Nanobody design against a bacterial PTS sugar transporter subunit IIB

The binder covers a patch of the PTS sugar transporter subunit IIB where a methionine-rich stretch meets a proline and glutamine loop and the start of an early helix. Its structures and outcomes all reflect a computer's prediction of the interface, with nothing measured in a laboratory.

Target: MLKIALVCQHGASTGICVEKMKQAAAKDNIECTIAAYPDSEMGTLVQLADCILLGPQIGFKKNTFIEKYPEAAERIMVIPAMDFGMMNGEKILKDALNLIEGGKSNG

Starting nanobody: QVQLQESGGGLVQPGGSLRLSCAASGSISSTDYLGWYRQAPGKQREPVAISLDEDVTDYAEPVKGRFTISRDNAQNKVYLQMNSLKPEDTAVYYCWLKDVDLGTSSWGQGTQVTVSS

Folding the sequences together gives this model.
């Protein structure tokens, strides 16, 4: 089961974005867990998540996270602000799955 | 719920510029999402520019480099500076606000922008 973690600021809009991603996953019968976390959980998430999606408002921290957790560099991306603000959960999920698949290509 | 009123639309020649304004009837929080959408005749309303805060903005590909969104939270205003306008930018432009904590959206009534010789 794929584990997709969003790292972002809290708010009802973040929860709605997660729910729209879950709806897209259910529509396509994708077995995954999708949840939002604060950036203080990053150390745990790099060990447990298949993909880490940074909210655009903390996207500036991506290089800092990769420097601290280089083993996760291929599993971290920043959500485009247009997709996040519009809560385009289908597009965000597709990008997350592509990131997971890209990390598996021989790869 | 916040009421939004756009202004600054009009007729302009290709290559020209316009600045759209959007006045909010209530306070705009620094954490509210602000944006501009447009709807051309016979098309679906599409996003043009979004501001998640003072630092994070994004644009639809056809307008990147030509349009700039900005916000003035103290005056409860949102702006769209449109440069190098093209006929395909002709549309009704809508101001949009999303309350991040409540998850609710507000829309303006729209302002017409026409780019023609």
């Amino acid at each position: 089961m794929l584990k997709i973690a969003l790292v972002c600021q809290h708010g009802a809009s973040t929860g709605i974005c997660v729910e729209k991603m879950k709806q897209a996953a259910a529509k396509d019968n994708i077995e995954c867990t999708i949840a939002a976390y604060p950036d203080s959980e990053m150390g745990t998430l790099v060990q447990l998540a298949d993909c880490i999606l940074l909210g655009p408002q903390i996207g500036f921290k991506k290089n800092t996270f990769i420097e601290k957790y280089p083993e996760a560099a291929e599993r971290i991306m920043v959500i485009p602000a247009m997709d996040f603000g519009m809560m385009n959960g289908e597009k965000i999920l597709k990008d997350a799955l592509n990131l997971i698949e890209g990390g598996k290509s021989n790869g | 719920q916040v009421q939004l009123q756009e202004s600054g639309g009009g007729l302009v020649q290709p290559g020209g510029s316009l600045r759209l304004s959007c006045a909010a009837s209530g306070s705009i929080s620094s954490t509210d999402y602000l944006g501009w959408y447009r709807q051309a005749p016979g098309k679906q309303r599409e996003p043009v520019a979004i501001s998640l805060d003072e630092d994070v903005t994004d644009y639809a590909e056809p307008v990147k480099g030509r349009f700039t969104i900005s916000r003035d939270n103290a005056q409860n205003k949102v702006y769209l500076q449109m440069n190098s306008l093209k006929p395909e930018d002709t549309a009704v432009y809508y101001c949009w606000l999303k309350d991040v904590d409540l998850g609710t959206s507000s829309w303006g009534q729209g302002t017409q922008v026409t780019v023609s010789s």

Numbering runs sequentially along each chain, without an antibody scheme. Every replacement is in the binder, and each trial is made on and compared with the template, the best design so far.

The first trial, Y33F, leaves the score about level. In CDR1, Tyr33 rests on target Gly85, and phenylalanine keeps that contact while adding Ser13 and Phe84. Binder Asp53 loses its hydrogen bond to target Gln57. The hydroxyl seems dispensable, but the template stays unchanged.

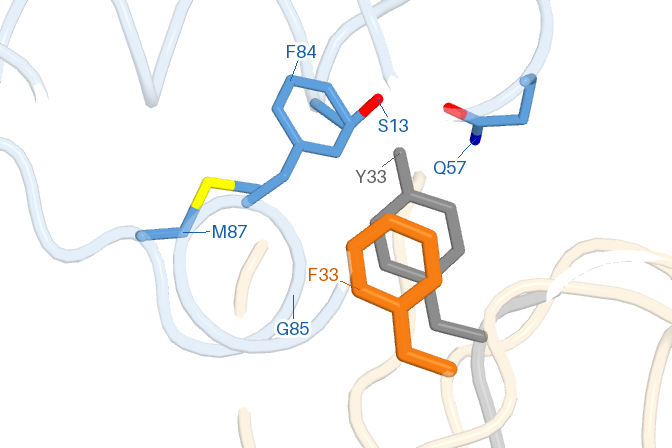
Y33F is shown near target Ser13, Phe84 and Gly85, with the old side chain gray, the new one orange and target residues blue. Each close-up shows one of several predicted models, with close polar atoms joined by dashes; the text follows the consensus of the predictions, so the two can differ.

Y59F+K98Y+L102I performs much like the template and is not kept. In CDR3, Tyr98 retains the lysine's contact with target Met87 and adds Ser13, while position 59 only grazes the target and 102 makes no lasting contact. Binder Tyr33 gains a hydrogen bond to target Ser13 as Asp53 loses its own, perhaps an even trade.

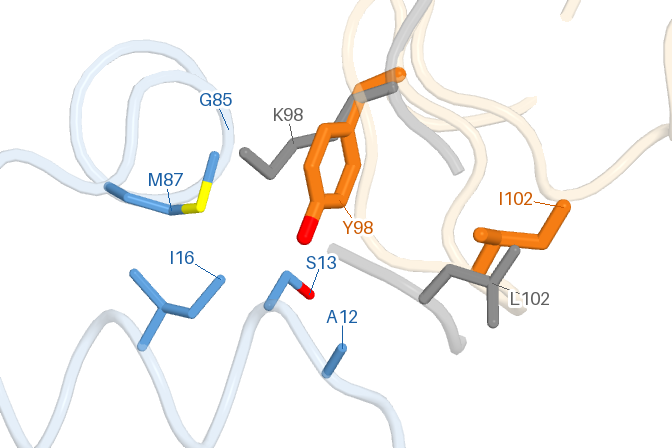
K98Y and L102I appear with target Ala12, Ser13, Ile16 and Met87.

L52W underperforms severely in silico. Leu52, in CDR2, sits against target Pro56, Gln57 and Ala81, whereas the tryptophan variant has no reliable placement. The indole is probably too large for a space that suits leucine.

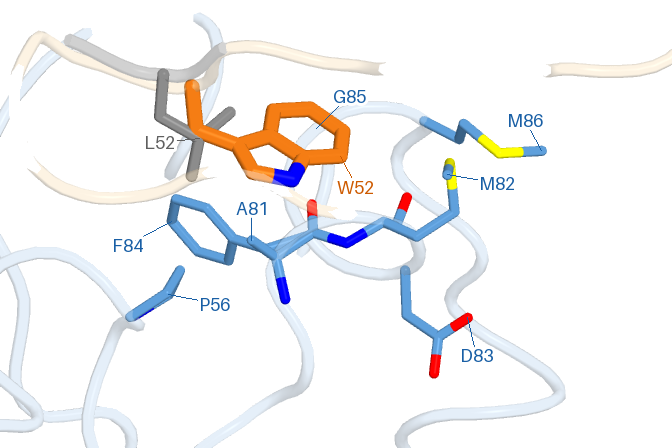
L52W is laid onto the earlier pose beside target Pro56, Ala81 and Met82.

L52F+D53L+D58E+G103Y is far inferior by the score, with no dependable binding geometry. It enlarges Leu52, removes Asp53's hydrogen bonding group, lengthens Asp58, which bonds to the backbone of target Met82, and puts a ring near target Ile16. Any of these could be responsible.

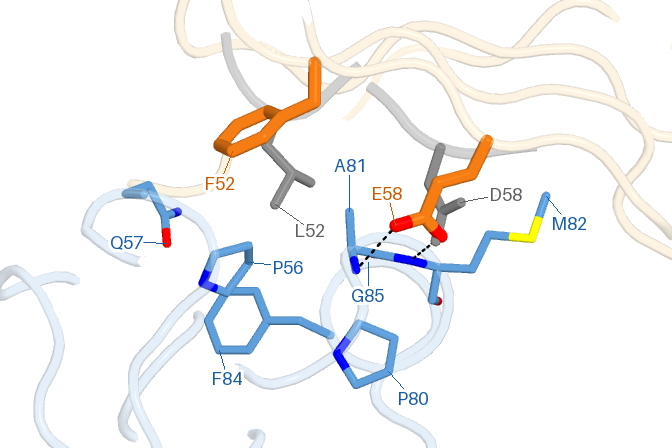
D58E and L52F are drawn with target Pro56, Gln57, Ala81 and Met82.

With I50E+D53G+D58Y, the nanobody is predicted to bind much more weakly, and its position becomes uncertain. Ile50 in CDR2 normally covers target Ala81, Met82 and Gly85, where burying a charge would likely be costly. Both replaced aspartates also supplied hydrogen bonds, so the blame cannot be divided.

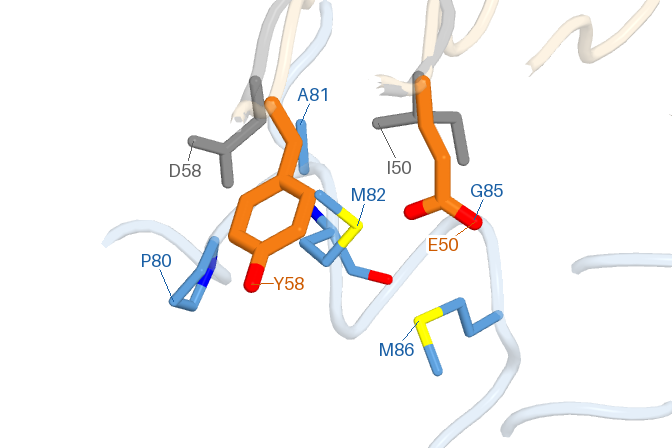
D58Y and I50E are overlaid on the earlier pose near target Ala81, Met82 and Gly85.

I50Y+V56L+K98N also underperforms by a wide margin, yielding no trustworthy complex. Larger side chains may crowd the places where Ile50 meets target Met82 and Val56 meets target Pro56, while asparagine has less reach than the lysine that touched target Met87.

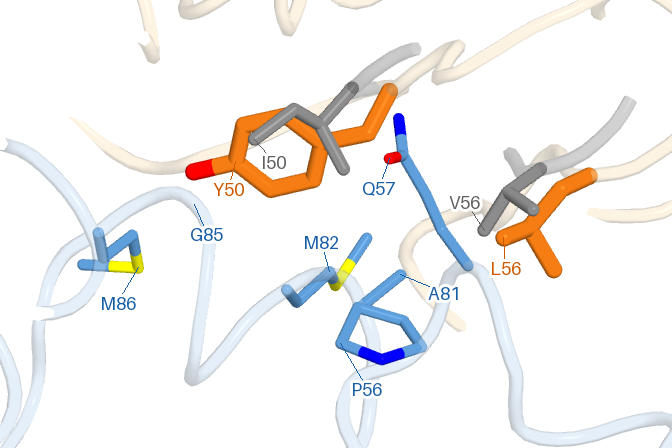
I50Y and V56L are shown with target Pro56, Gln57, Ala81 and Met82.

D53N+D58F+W96T+V100T proves greatly inferior by the score and cannot be placed with confidence. Phenylalanine cannot reproduce Asp58's side-chain hydrogen bond to the target backbone, a plausible cause. However, Asp53's bond is also altered, and shrinking Trp96, which only brushes target Gly85, could disturb the binder itself.

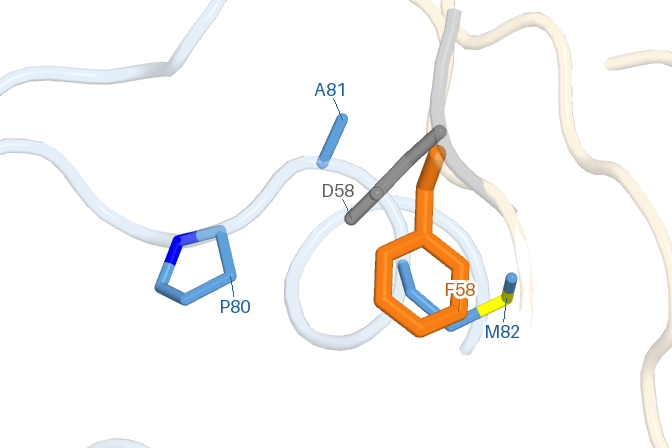
D58F is superimposed on the earlier pose beside target Pro80, Ala81 and Met82.

D53N+K98R+G103M outperforms the template in silico and replaces it. In CDR3, Met103 lies against target Ala12, Ile16 and Met87, where glycine scarcely reached Ile16. Arg98 trades packing on target Met87 for a hydrogen bond to the Gly85 backbone, and binder Tyr33 bonds to target Ser13. Meanwhile Asn53, Leu52 and Val56 loosen their hold on target Gln57. The added nonpolar cover and backbone bond may outweigh that loss, though no replacement is isolated.

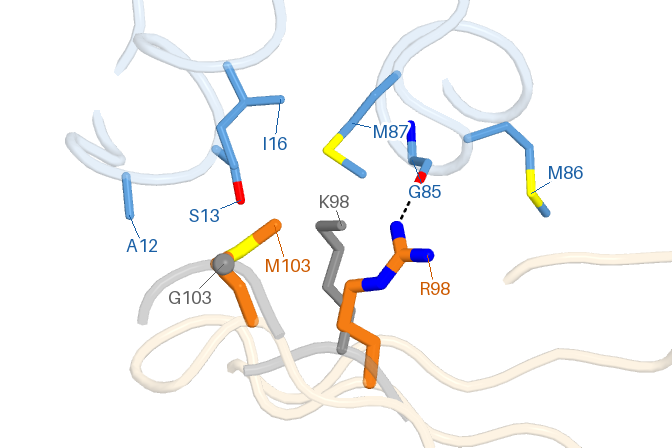
G103M and K98R appear among target Ala12, Ile16, Gly85 and Met87.

T31S+I50V+L52F+Y59F is predicted to bind far more weakly, with no settled orientation. Binder positions 31 and 59 hardly touch the target, so suspicion falls on CDR2's packing pair. Valine offers less to target Met82, Gly85 and Met86, and phenylalanine may crowd Pro56 and Ala81.

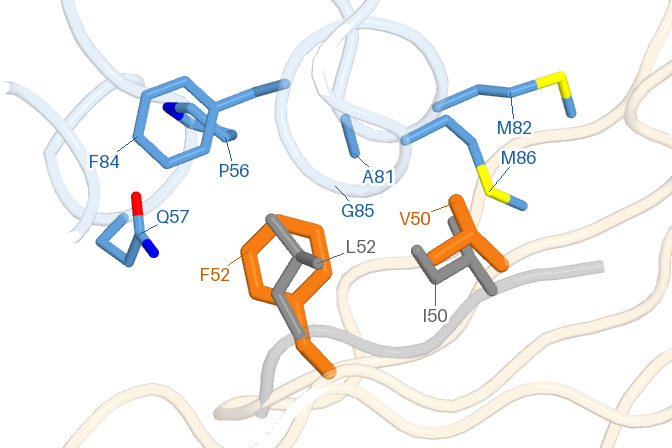
L52F and I50V are drawn against target Pro56, Ala81, Met82 and Met86.

N53H+Y59F+M103W is inferior by the score. Trp103 keeps target Ile16 and Met87 but exchanges Ala12 for Ser13, and binder Arg98 loses its backbone bond. His53 and Phe59 remain marginal, so the rigid indole may be unsettling its neighbor in CDR3.

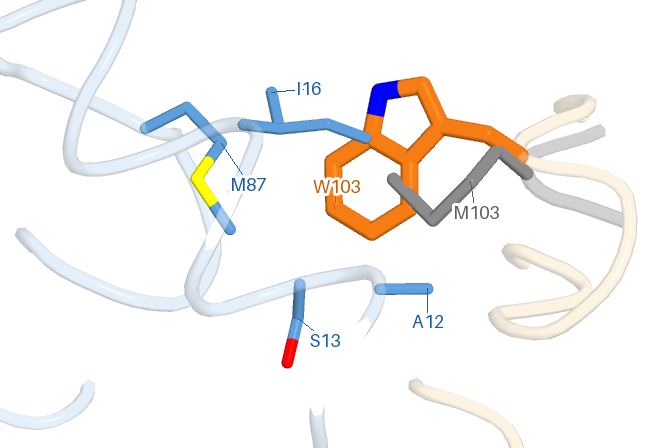
M103W is shown with target Ala12, Ser13, Ile16 and Met87.

Y33T+I50L+Y59F underperforms heavily in silico, leaving no credible arrangement of the complex. Threonine removes the ring that covered target Gly85 and carried hydrogen bonds to Ser13 and Gln57. Leucine preserves Ile50's size but moves its branch, possibly spoiling the fit against target Met82.

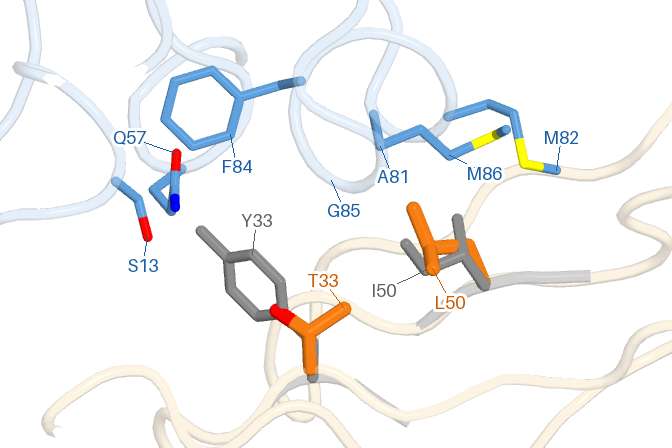
I50L and Y33T appear near target Ser13, Gln57, Met82 and Gly85.

V100T is superior by the score and becomes the template. Both side chains merely skim target Ala12 and Ser13, so the contacts do not explain the gain. A hydroxyl may simply suit this peripheral CDR3 position.

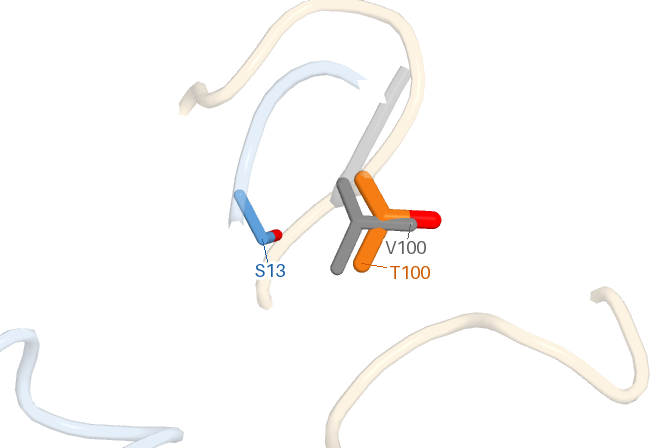
V100T is drawn beside target Ser13.

For Y33V, the prediction is weaker binding. Valine makes no lasting contact, forfeiting the tyrosine's hydrogen bonds and its packing on target Gly85. Binder Arg98 picks up target Met87 while Met103 loses Ser13. Since phenylalanine was tolerated earlier, the ring probably matters more than the hydroxyl.

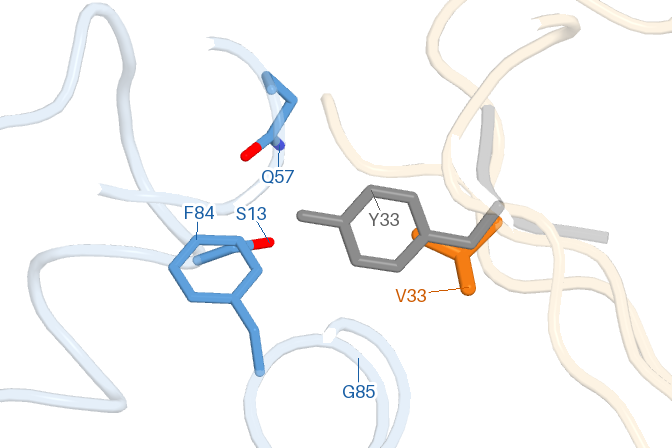
Y33V is shown with target Ser13, Gln57, Phe84 and Gly85.

T31N makes no appreciable difference to the score and is not adopted. Neither threonine nor asparagine at this CDR1 position stays in touch with the target, which fits the indifference.

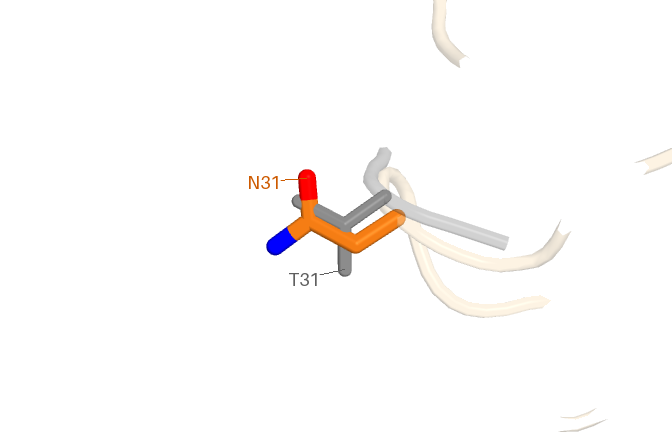
T31N appears with no target residue close enough to be drawn.

T31N+Y33F+L102T+S105D outperforms the template in silico and is carried forward. Phe33 gives up the tyrosine's hydrogen bonds and rests on target Phe84 and Gly85. The other replaced positions stay clear of the target, while binder Tyr37, Ile50 and Trp96 lose contact with target Met86. These contacts offer no clear explanation. T31N and Y33F were each neutral alone on earlier templates, so the more polar CDR3 or the combination may be responsible.

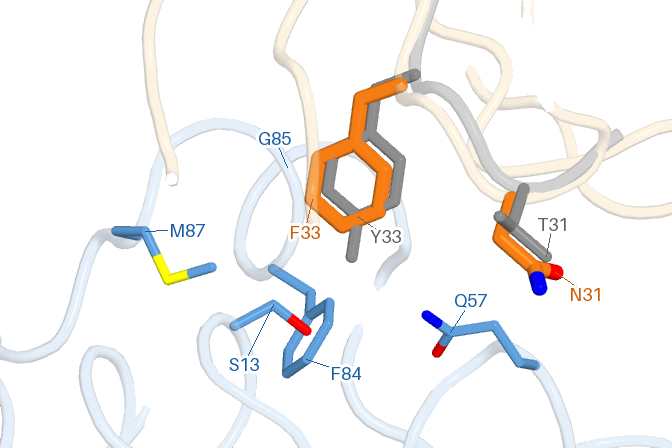
Y33F and T31N are drawn with target Ser13, Gln57, Phe84 and Gly85.

V56R+T57S+R98Y+M103F is markedly inferior by the score, and no convincing complex emerges. It places a long, charged side chain by target Pro56, removes the arginine that bonds to target Gly85, and swaps flexible Met103 for a rigid ring. Tyr98 was tolerated beside Gly103, so crowding between the new rings is one possibility.

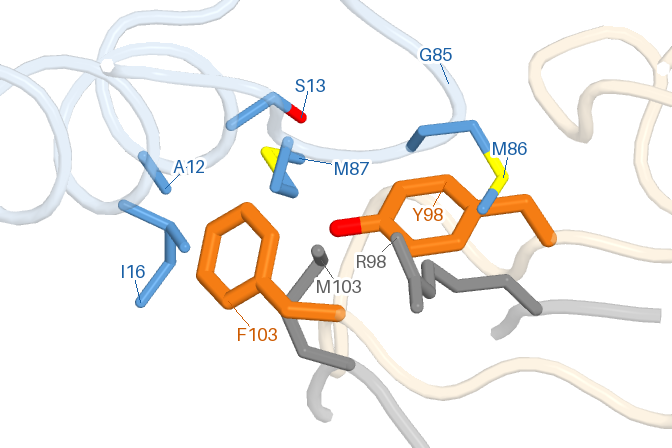
M103F and R98Y are shown near target Ile16, Gly85 and Met87.

N53R underperforms in silico. Where asparagine barely reached target Gln57, arginine lies against it and hydrogen bonds to its backbone, but binder Met103 loses target Met87. A gain at this polar edge apparently fails to repay the loss of nonpolar packing elsewhere.

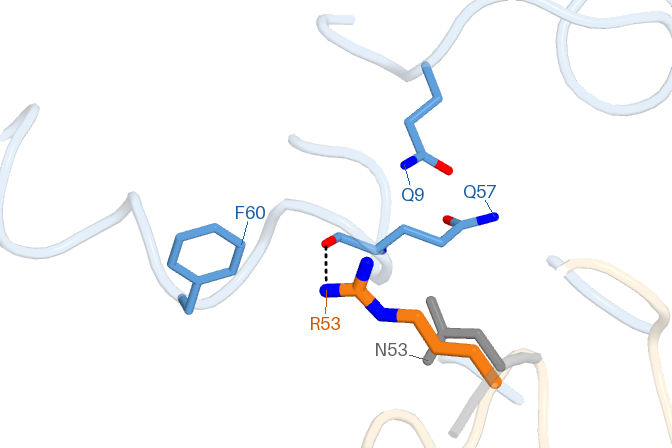
N53R appears with target Gln9, Gln57 and Phe60.

R98G is predicted to bind much more weakly. Glycine loses the hydrogen bond to target Gly85 and makes no lasting contact, while binder Met103 slips off target Ala12. The arginine likely both anchors and supports CDR3, and glycine may also make the loop too flexible.

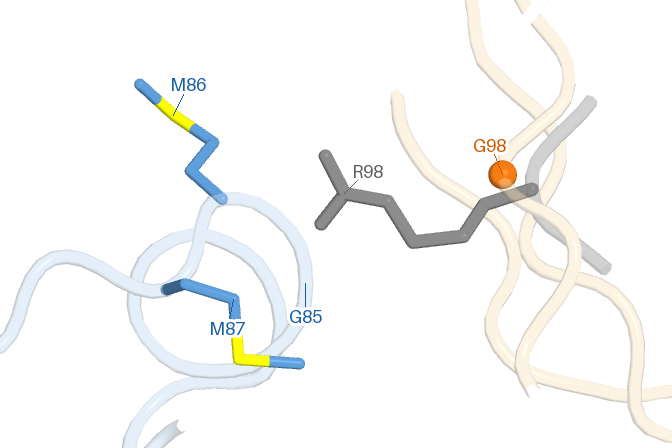
R98G is drawn beside target Gly85, Met86 and Met87.

The best design overall carries T31N+Y33F+D53N+K98R+V100T+L102T+G103M+S105D. It is far superior to the start by the score, although its predicted interface is only moderately confident.

Final nanobody: QVQLQESGGGLVQPGGSLRLSCAASGSISSNDFLGWYRQAPGKQREPVAISLNEDVTDYAEPVKGRFTISRDNAQNKVYLQMNSLKPEDTAVYYCWLRDTDTMTDSWGQGTQVTVSS

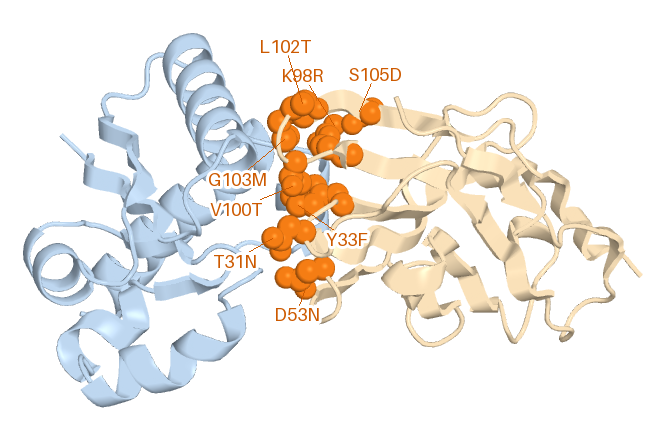
The final complex shows the target in pale blue, the binder in pale orange and side chains that differ from the start as orange spheres.

The predictions favor close nonpolar cover of the target from Ala81 to Met87, secured by hydrogen bonds to its backbone. Binder Pro47 in the framework and Ile50 cover target Met82, Gly85 and Met86 between them, Leu52 and Val56 meet target Pro56, and Asp58 bonds to the backbone of target Ala81 and Met82. Every variant altering binder position 50, 52, 56 or 58 fares much worse, so these are best preserved, though only L52W is tested alone.

Beyond that core, the predictions favor an aromatic ring at binder position 33 over target Phe84 and Gly85, arginine at 98 reaching the Gly85 backbone, and flexible methionine at 103 across target Ala12, Ser13, Ile16 and Met87. Threonine is preferred to valine at binder position 100, and polar residues are accepted at 31, 102 and 105. They discourage bulky rings at 52 and, less certainly, 103, small side chains at 33 or 98, and extra contact with target Gln57 that comes at the expense of nonpolar packing.